# Changes at the interface between a nanobody and an ArsC family regulator

Target, a bacterial ArsC family transcriptional regulator: MKLYHYPKCSTCKQAIKFLRERGADAQLINIVEQTPSAQELEQMLAIYNGNIKKLFNTSGIQYRELAIKDRLPALSTQQAIELLVNNGMLIKRPFLLLGGNSQVKGAVGFKPEEWSELLV

Starting binder, a 116-residue nanobody: QVQLQESGGGLVQAGGSLRLSCAASGNISSFDYLGWYRQAPGKEREFVAGIGGSRTSYADSVKGRFTISRDNAKNTVYLQMNSLKPEDTAVYYCAAAILSKGLLYWGQGTQVTVSS

Predicted complex (target, then binder):
């Protein structure tokens, strides 16, 4: 399983602790140094039923400074994914992907009950 | 090095129309997003209209009265403003984004004044 995180993010630290306490072995990736791939973002988008806004860090400074709220309705899904690939601080974190080729599971943002169900 | 230049502002009576233009200068390979924003004295800059790909979006306050369009060959975006109201009085700014750069570029603005 892969966990894209930001080291300074407290919810990311909580998610890492949560995974360790449950014996889940995750590859930790600093989301600023390496963003999720376009394919991984498309997988997460499918998990959220095409709701691309769920993948954005809407509380972030870059979200406001780049006017993402205003731009997003006018962008295609492909353009929005390209924006996320190129701007790791815009991506909602922690960003968790797990599962095999037949079924990918995951979530953005740490919610203990939801993440407990993902690990079953 | 994207430079944006607005034109077409001016003084108009309520109920009138204006067409704003925003031309880019320099070497632009593509626009992924073009938008119009406005700022009245003492207020924050607010979104008016945006265009990207094949989609457009409008603020509720201008929907049905304003139309954004683009001419890709000229790298120019237009804002057709109809049924103008005194509350539309503001400095109008165009904005552009090049998706691969993660940057938002702003023009210097053009004044629109709608008299009652």
């Amino acid at each position: 399983m892969k966990l894209y995180h930001y080291p300074k993010c407290s919810t990311c630290k909580q998610a890492i602790k949560f995974l360790r306490e449950r014996g889940a072995d995750a590859q930790l990736i600093n989301i600023v140094e390496q963003t999720p791939s376009a394919q991984e973002l498309e997988q997460m988008l499918a998990i959220y039923n095409g709701n691309i806004k769920k993948l954005f860090n809407t509380s972030g400074i870059q979200y406001r400074e780049l006017a993402i709220k205003d731009r997003l309705p006018a962008l295609s899904t492909q353009q929005a994914i390209e924006l996320l690939v190129n701007n790791g601080m815009l991506i909602k974190r922690p960003f968790l992907l797990l599962g095999g080729n037949s079924q990918v599971k995951g979530a953005v943002g740490f919610k203990p009950e939801e993440w407990s169900e993902l690990l079953v | 090095q994207v430079q944006l230049q607005e034109s077409g502002g001016g003084l108009v009576q309520a109920g009138g129309s204006l067409r704003l233009s925003c031309a880019a200068s320099g070497n632009i390979s593509s626009f992924d997003y073009l938008g119009w924003y406005r700022q009245a004295p003492g207020k924050e800059r607010e979104f008016v209209a945006g265009i990207g790909g094949s989609r457009t979006s409008y603020a509720d306050s201008v929907k049905g009265r304003f139309t954004i369009s683009r001419d890709n060959a000229k790298n120019t975006v237009y804002l057709q403003m109809n049924s103008l109201k005194p509350e539309d009085t503001a400095v109008y700014y165009c904005a552009a984004a090049i998706l691969s750069k993660g940057l938002l570029y702003w023009g210097q603005g053009t004044q629109v004044t709608v008299s009652s």

The site was a largely helical surface between target Gln62 and Asn87. The binder's framework residues Tyr37 and Phe47 lay against target Asp70, with a hydrogen bond from the tyrosine. CDR1 and CDR2 met target Arg71, Ala74 and Leu75, while two CDR3 leucines covered target Leu66, Gln79, Glu82 and Leu83.

All structures and outcomes here were predicted, not measured, and real binding may differ. Numbering is sequential along each chain and follows no antibody scheme. Each step changed the template, the best binder up to that point, and was judged against it.

## Step 1: p.Gly52Asp

Gly52, in CDR2, only grazed target Ala74. The p.Gly52Asp change was predicted to make the nanobody bind far worse. No reliable pose emerged, but I suspect there was little room for a side chain, especially a charged one.

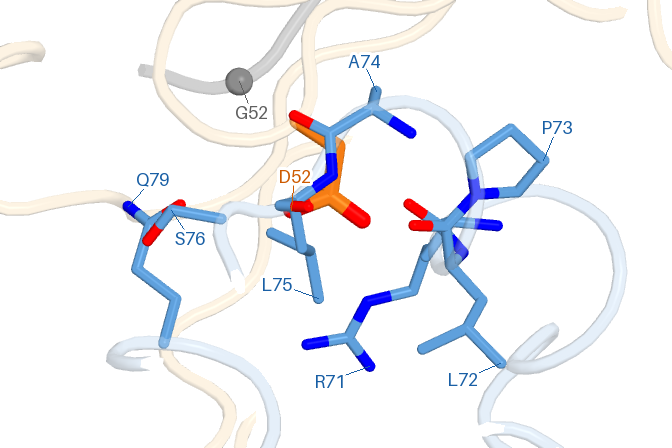
The p.Gly52Asp variant laid onto the template's pose, with the old residue gray, the new one orange and target residues, including Ala74, Leu75 and Gln79, blue. Each close-up shows one of several predicted models, with close polar atoms joined by dashes; a bond that most other predictions lack is treated as absent in the text.

## Step 2: p.Arg55Glu and p.Gly102Arg

Binder Arg55 rested on target Ala74 and hydrogen-bonded to the Leu75 backbone, while binder Gly102 brushed target Leu66 and Asn87. For the double variant, predicted affinity held about steady, and the template was kept. Glu55 still met target Ala74 but lost the hydrogen bond; Arg102 bonded to the target's Asn86 backbone and leaned on Asn87. Loss and gain may have cancelled.

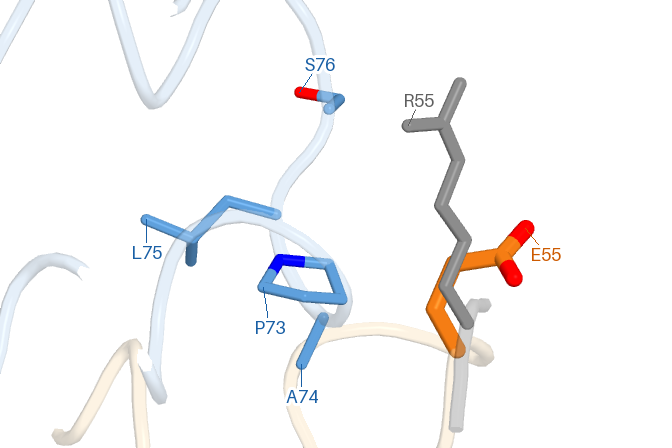
The p.Arg55Glu change beside target Pro73, Ala74, Leu75 and Ser76.

## Step 3: p.Leu99Gln and p.Leu103Ile

In CDR3, Leu99 sat against target Gln79, Glu82 and Leu83, and binder Leu103 just reached target Leu66. When both changes were modeled, the complex was destabilized. The binder could not be placed reliably. A polar amide may have been a poor substitute for Leu99, although neither change was tested alone.

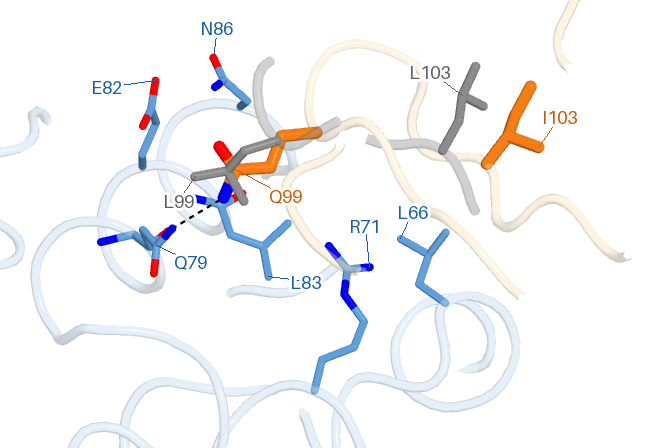
The p.Leu99Gln and p.Leu103Ile changes near target Leu66, Gln79, Glu82 and Leu83.

## Step 4: p.Gly52Val

Valine replaced binder Gly52 at its marginal contact with target Ala74. For predicted binding, the change was strongly detrimental. The pose was uncertain, but valine is uncharged, so charge alone seemed unlikely to explain this position's sensitivity.

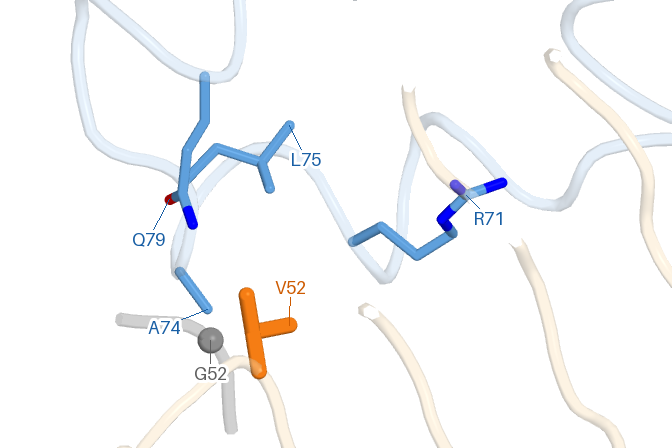
The p.Gly52Val change with target Arg71, Ala74, Leu75 and Gln79.

## Step 5: p.Gly52Asn

The same glycine, beside target Ala74, became asparagine. The nanobody was predicted to bind worse, though the drop was smaller than with aspartate or valine. Again there was no dependable pose. With charged, nonpolar and neutral polar replacements all discarded, glycine's small size or backbone freedom probably mattered.

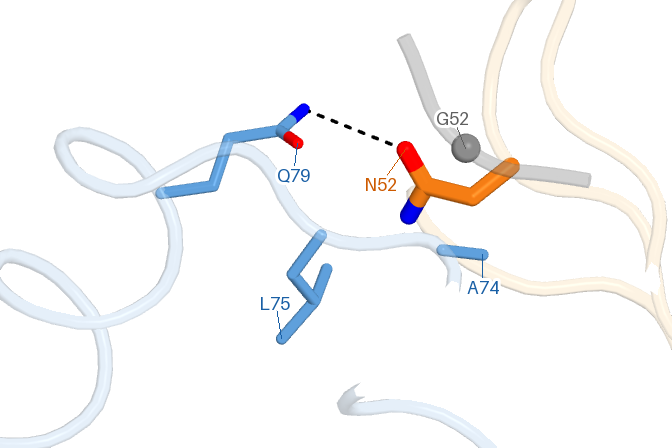
The p.Gly52Asn change with target Ala74, Leu75 and Gln79.

## Step 6: p.Gly52Asp and p.Leu99Phe

Binder Gly52 skimmed target Ala74, and binder Leu99 contacted target Gln79, Glu82 and Leu83. For this variant, computed affinity declined steeply, and no trustworthy pose resulted. Aspartate alone had already caused a large drop, so little could be learned about phenylalanine.

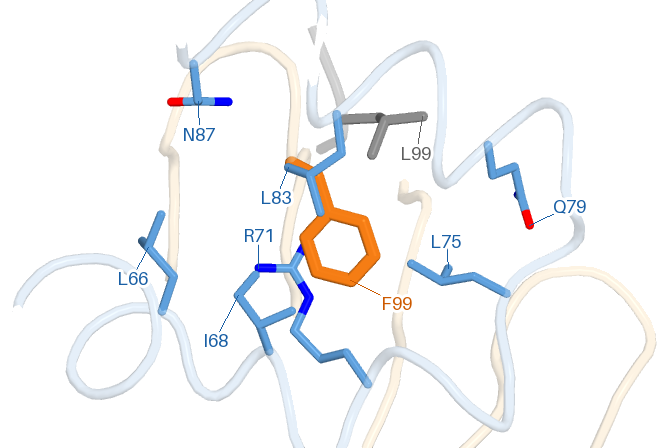
The p.Leu99Phe change, with the variant laid onto the template's pose, near target Leu75, Gln79 and Leu83.

## Step 7: p.Tyr33Gln and p.Leu99Trp

Tyr33, in CDR1, lay against target Arg71 and Ala74, and binder Leu99 against target Gln79, Glu82 and Leu83. When the pair was modeled, the complex was greatly destabilized, leaving the starting design as the template. Without a reliable pose, I could not tell whether the lost ring at 33, the added bulk at 99 or both were responsible.

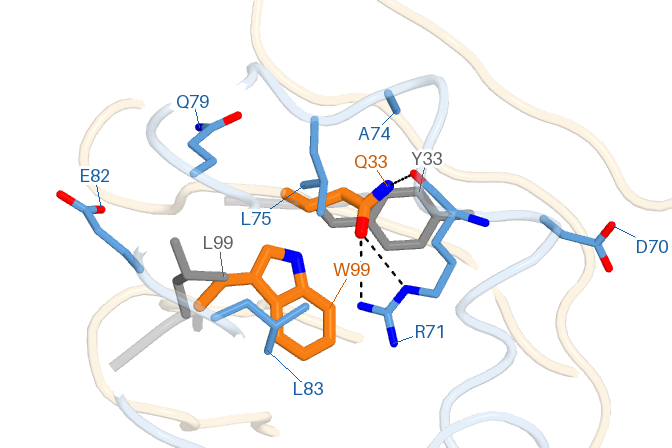
The p.Tyr33Gln and p.Leu99Trp changes near target Arg71, Ala74, Gln79 and Leu83.

## Step 8: p.Ser57Asn and p.Gly102Pro

Binder Ser57 made light contact with target Pro73, as did binder Gly102 with target Leu66 and Asn87. For predicted binding, the pair was beneficial, and both entered the template.

Asn57 hydrogen-bonded to the target's Asp70 backbone and settled against its Pro73. Binder Pro102 kept the same faint contacts, and binder Asp32 gained a salt bridge to target Arg71. The amide's longer reach may have helped, as may a proline-stiffened CDR3; their shares could not be separated.

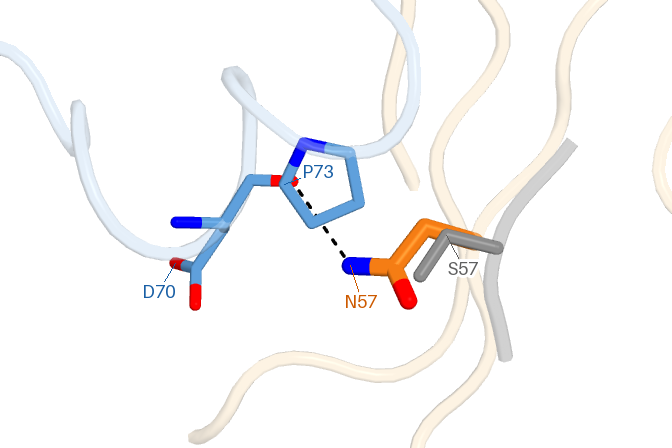
The p.Ser57Asn change with target Asp70 and Pro73.

## Step 9: p.Tyr33Trp

In this template, binder Tyr33 rested on target Arg71. The p.Tyr33Trp change was predicted to make the nanobody bind far better, and it was carried forward. Trp33 retained target Arg71 and also reached Leu75, although the salt bridge from binder Asp32 disappeared. An indole offers a broad face to both arginine and leucine, which plausibly outweighed the lost ion pair.

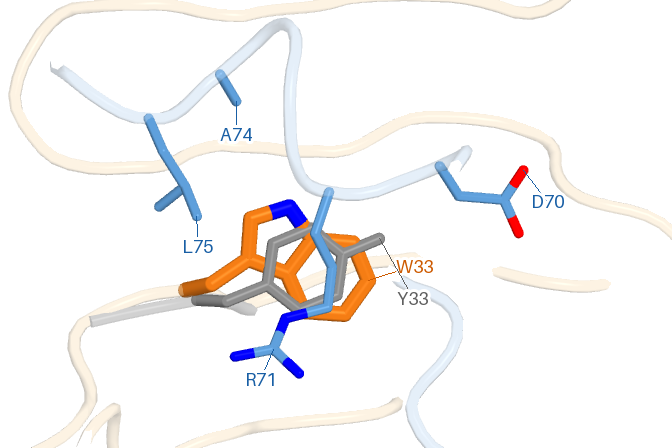
The p.Tyr33Trp change with target Asp70, Arg71, Ala74 and Leu75.

## Step 10: p.Gly53Asn and p.Leu104Ala

Binder Gly53 grazed target Ala74, and binder Leu104 covered target Leu66. For this variant, predicted affinity was essentially unchanged, so the template stood. Asn53 only brushed target Ala74 and Gln79, and Ala104 made no lasting contact. Elsewhere, hydrogen bonds formed from binder Asp32 to target Gln79 and from the backbones of binder Ile98 and Lys101 to target Arg71, perhaps offsetting the lost packing.

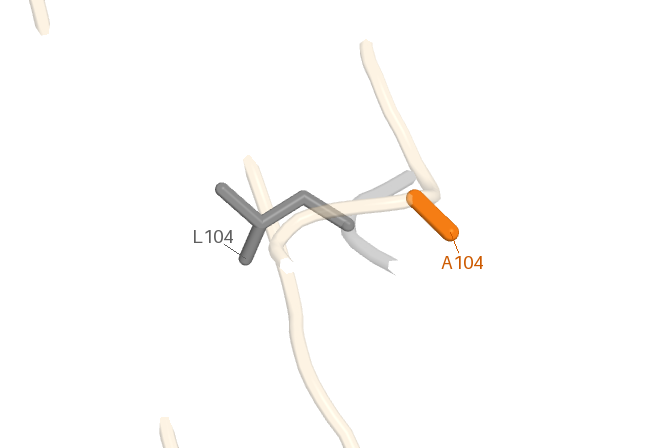
The p.Leu104Ala change, with the old binder laid onto the new pose and no target residue close enough to draw.

## Step 11: p.Gly50Asn

Gly50, in CDR2, scarcely touched target Ala74. When p.Gly50Asn was modeled, the complex was severely destabilized. Asn50 hydrogen-bonded to the target's Asp70 backbone, while binder Asn57 lost its own bond there. That exchange hardly explained so large a drop; crowding may have contributed.

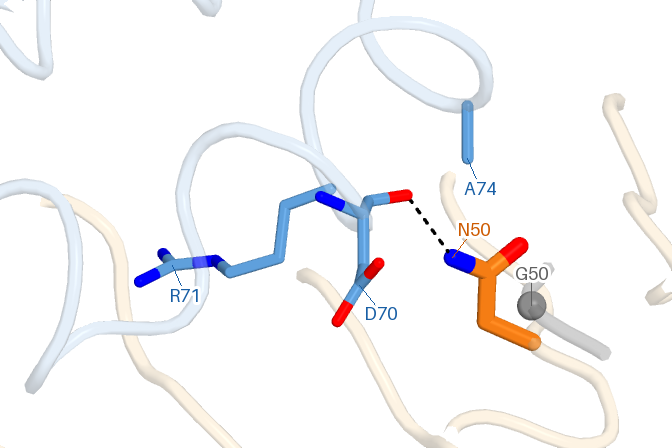
The p.Gly50Asn change with target Asp70, Arg71 and Ala74.

## Step 12: p.Gly50Met and p.Ala97Gln

Binder Gly50 and Ala97 made glancing contacts with target Ala74 and Arg71, respectively. For computed binding, enlarging both was highly detrimental, and the variant was dropped. It had no credible pose. Limited room at 50 would fit both replacements tried there, though Gln97 could also have interfered.

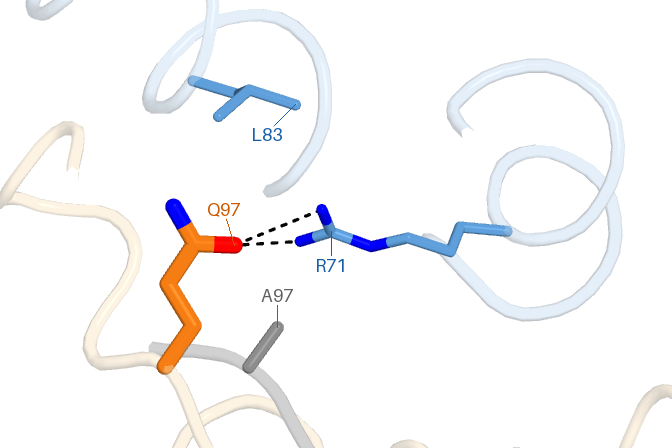
The p.Ala97Gln change with target Arg71 and Leu83.

## Step 13: p.Ile98Tyr and p.Ser100Gln

In CDR3, Ile98 had no consistent target contact, and Ser100 just reached target Asn86. Together, the changes were predicted to make the nanobody bind better, and both joined the template. Gln100 hydrogen-bonded to target Glu82 and lay along Asn86, whereas binder Tyr98 merely grazed target Arg71. The contacts suggested that glutamine's length and donor group helped, but a contribution from tyrosine remained possible.

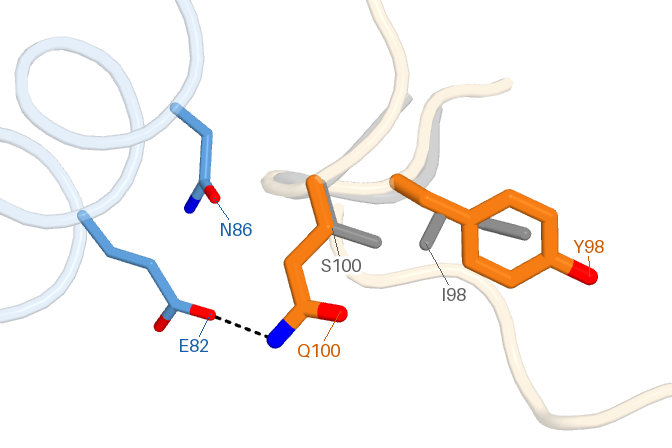
The p.Ile98Tyr and p.Ser100Gln changes with target Glu82 and Asn86.

## Step 14: p.Asn57Tyr

Binder Asn57 bonded to the target's Asp70 backbone and sat against its Pro73. For the p.Asn57Tyr variant, predicted affinity fell sharply, so asparagine stayed. Tyr57 kept the proline contact but lost the hydrogen bond, and binder Leu99 lost a contact it had acquired with target Leu75. The ring probably could not match the compact amide's geometry and may have shifted the binder.

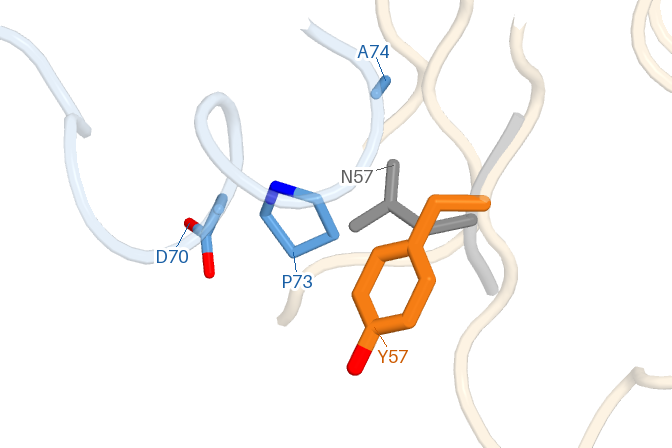
The p.Asn57Tyr change with target Asp70, Pro73 and Ala74.

## Step 15: p.Trp33Tyr and p.Arg55Phe

Binder Trp33 spanned target Arg71 and Leu75; binder Arg55 lay over target Ala74 and Leu75, bonding to the latter's backbone. When both changes were modeled, the complex was heavily destabilized. Tyr33 kept only target Arg71, and Phe55 only target Ala74, so both let go of Leu75. Step 9 suggested that losing tryptophan was costly, but phenylalanine's share was unresolved.

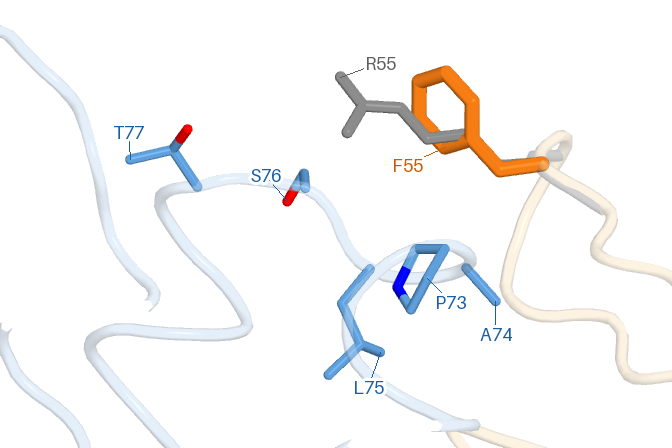
The p.Arg55Phe change near target Pro73, Ala74, Leu75 and Ser76.

## Step 16: p.Trp33Met and p.Gly52Ile

Binder Trp33 again started against target Arg71 and Leu75, with binder Gly52 skirting target Ala74. For predicted binding, the pair was very detrimental, and the template was retained. No pose was reliable enough to interpret, but losing the indole and filling position 52 were both plausible causes.

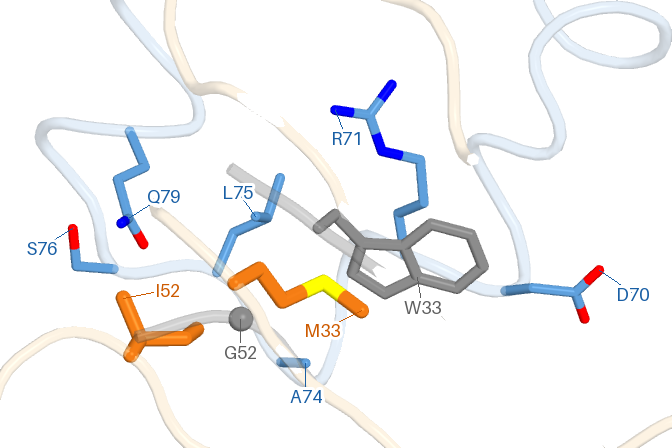
The p.Trp33Met and p.Gly52Ile changes near target Arg71, Ala74, Leu75 and Gln79.

## The final design: p.Tyr33Trp, p.Ser57Asn, p.Ile98Tyr, p.Ser100Gln and p.Gly102Pro

The best design overall was the template from step 13: QVQLQESGGGLVQAGGSLRLSCAASGNISSFDWLGWYRQAPGKEREFVAGIGGSRTNYADSVKGRFTISRDNAKNTVYLQMNSLKPEDTAVYYCAAAYLQKPLLYWGQGTQVTVSS

It was predicted to bind far better than the starting nanobody, and its interface was modeled with confidence.

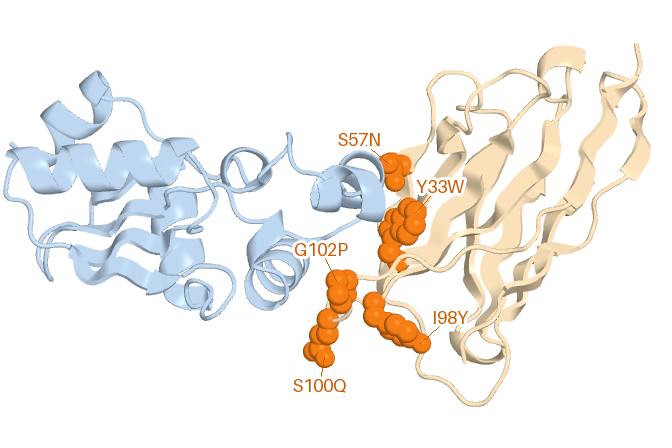
The whole final complex, with the target pale blue, the binder pale orange and side chains that differ from the start as orange spheres.

The predictions favored a broad aromatic side chain at binder position 33, with tryptophan covering target Arg71 and Leu75. They also favored designs with hydrogen-bond donors of suitable reach: binder Asn57 for the target's Asp70 backbone and binder Gln100 for target Glu82, which arrived alongside Pro102 and Tyr98, respectively. Binder Tyr37 and Phe47, never varied, held target Asp70, and aliphatic Leu99 in CDR3 lay among target Leu75, Gln79, Glu82 and Leu83. Binder Arg55 and Leu104 also made contacts, but each was replaced in a paired change without net predicted cost.

The predictions argued against side chains at binder Gly50 and Gly52, a bulky ring at 57 and anything smaller than tryptophan at 33. Replacing Leu99 also looked risky, though it was never changed alone. Overall, they favored a binder that kept glycines at 50 and 52 beside target Ala74, packed closely around target Leu75, and supplied hydrogen bonds on either side.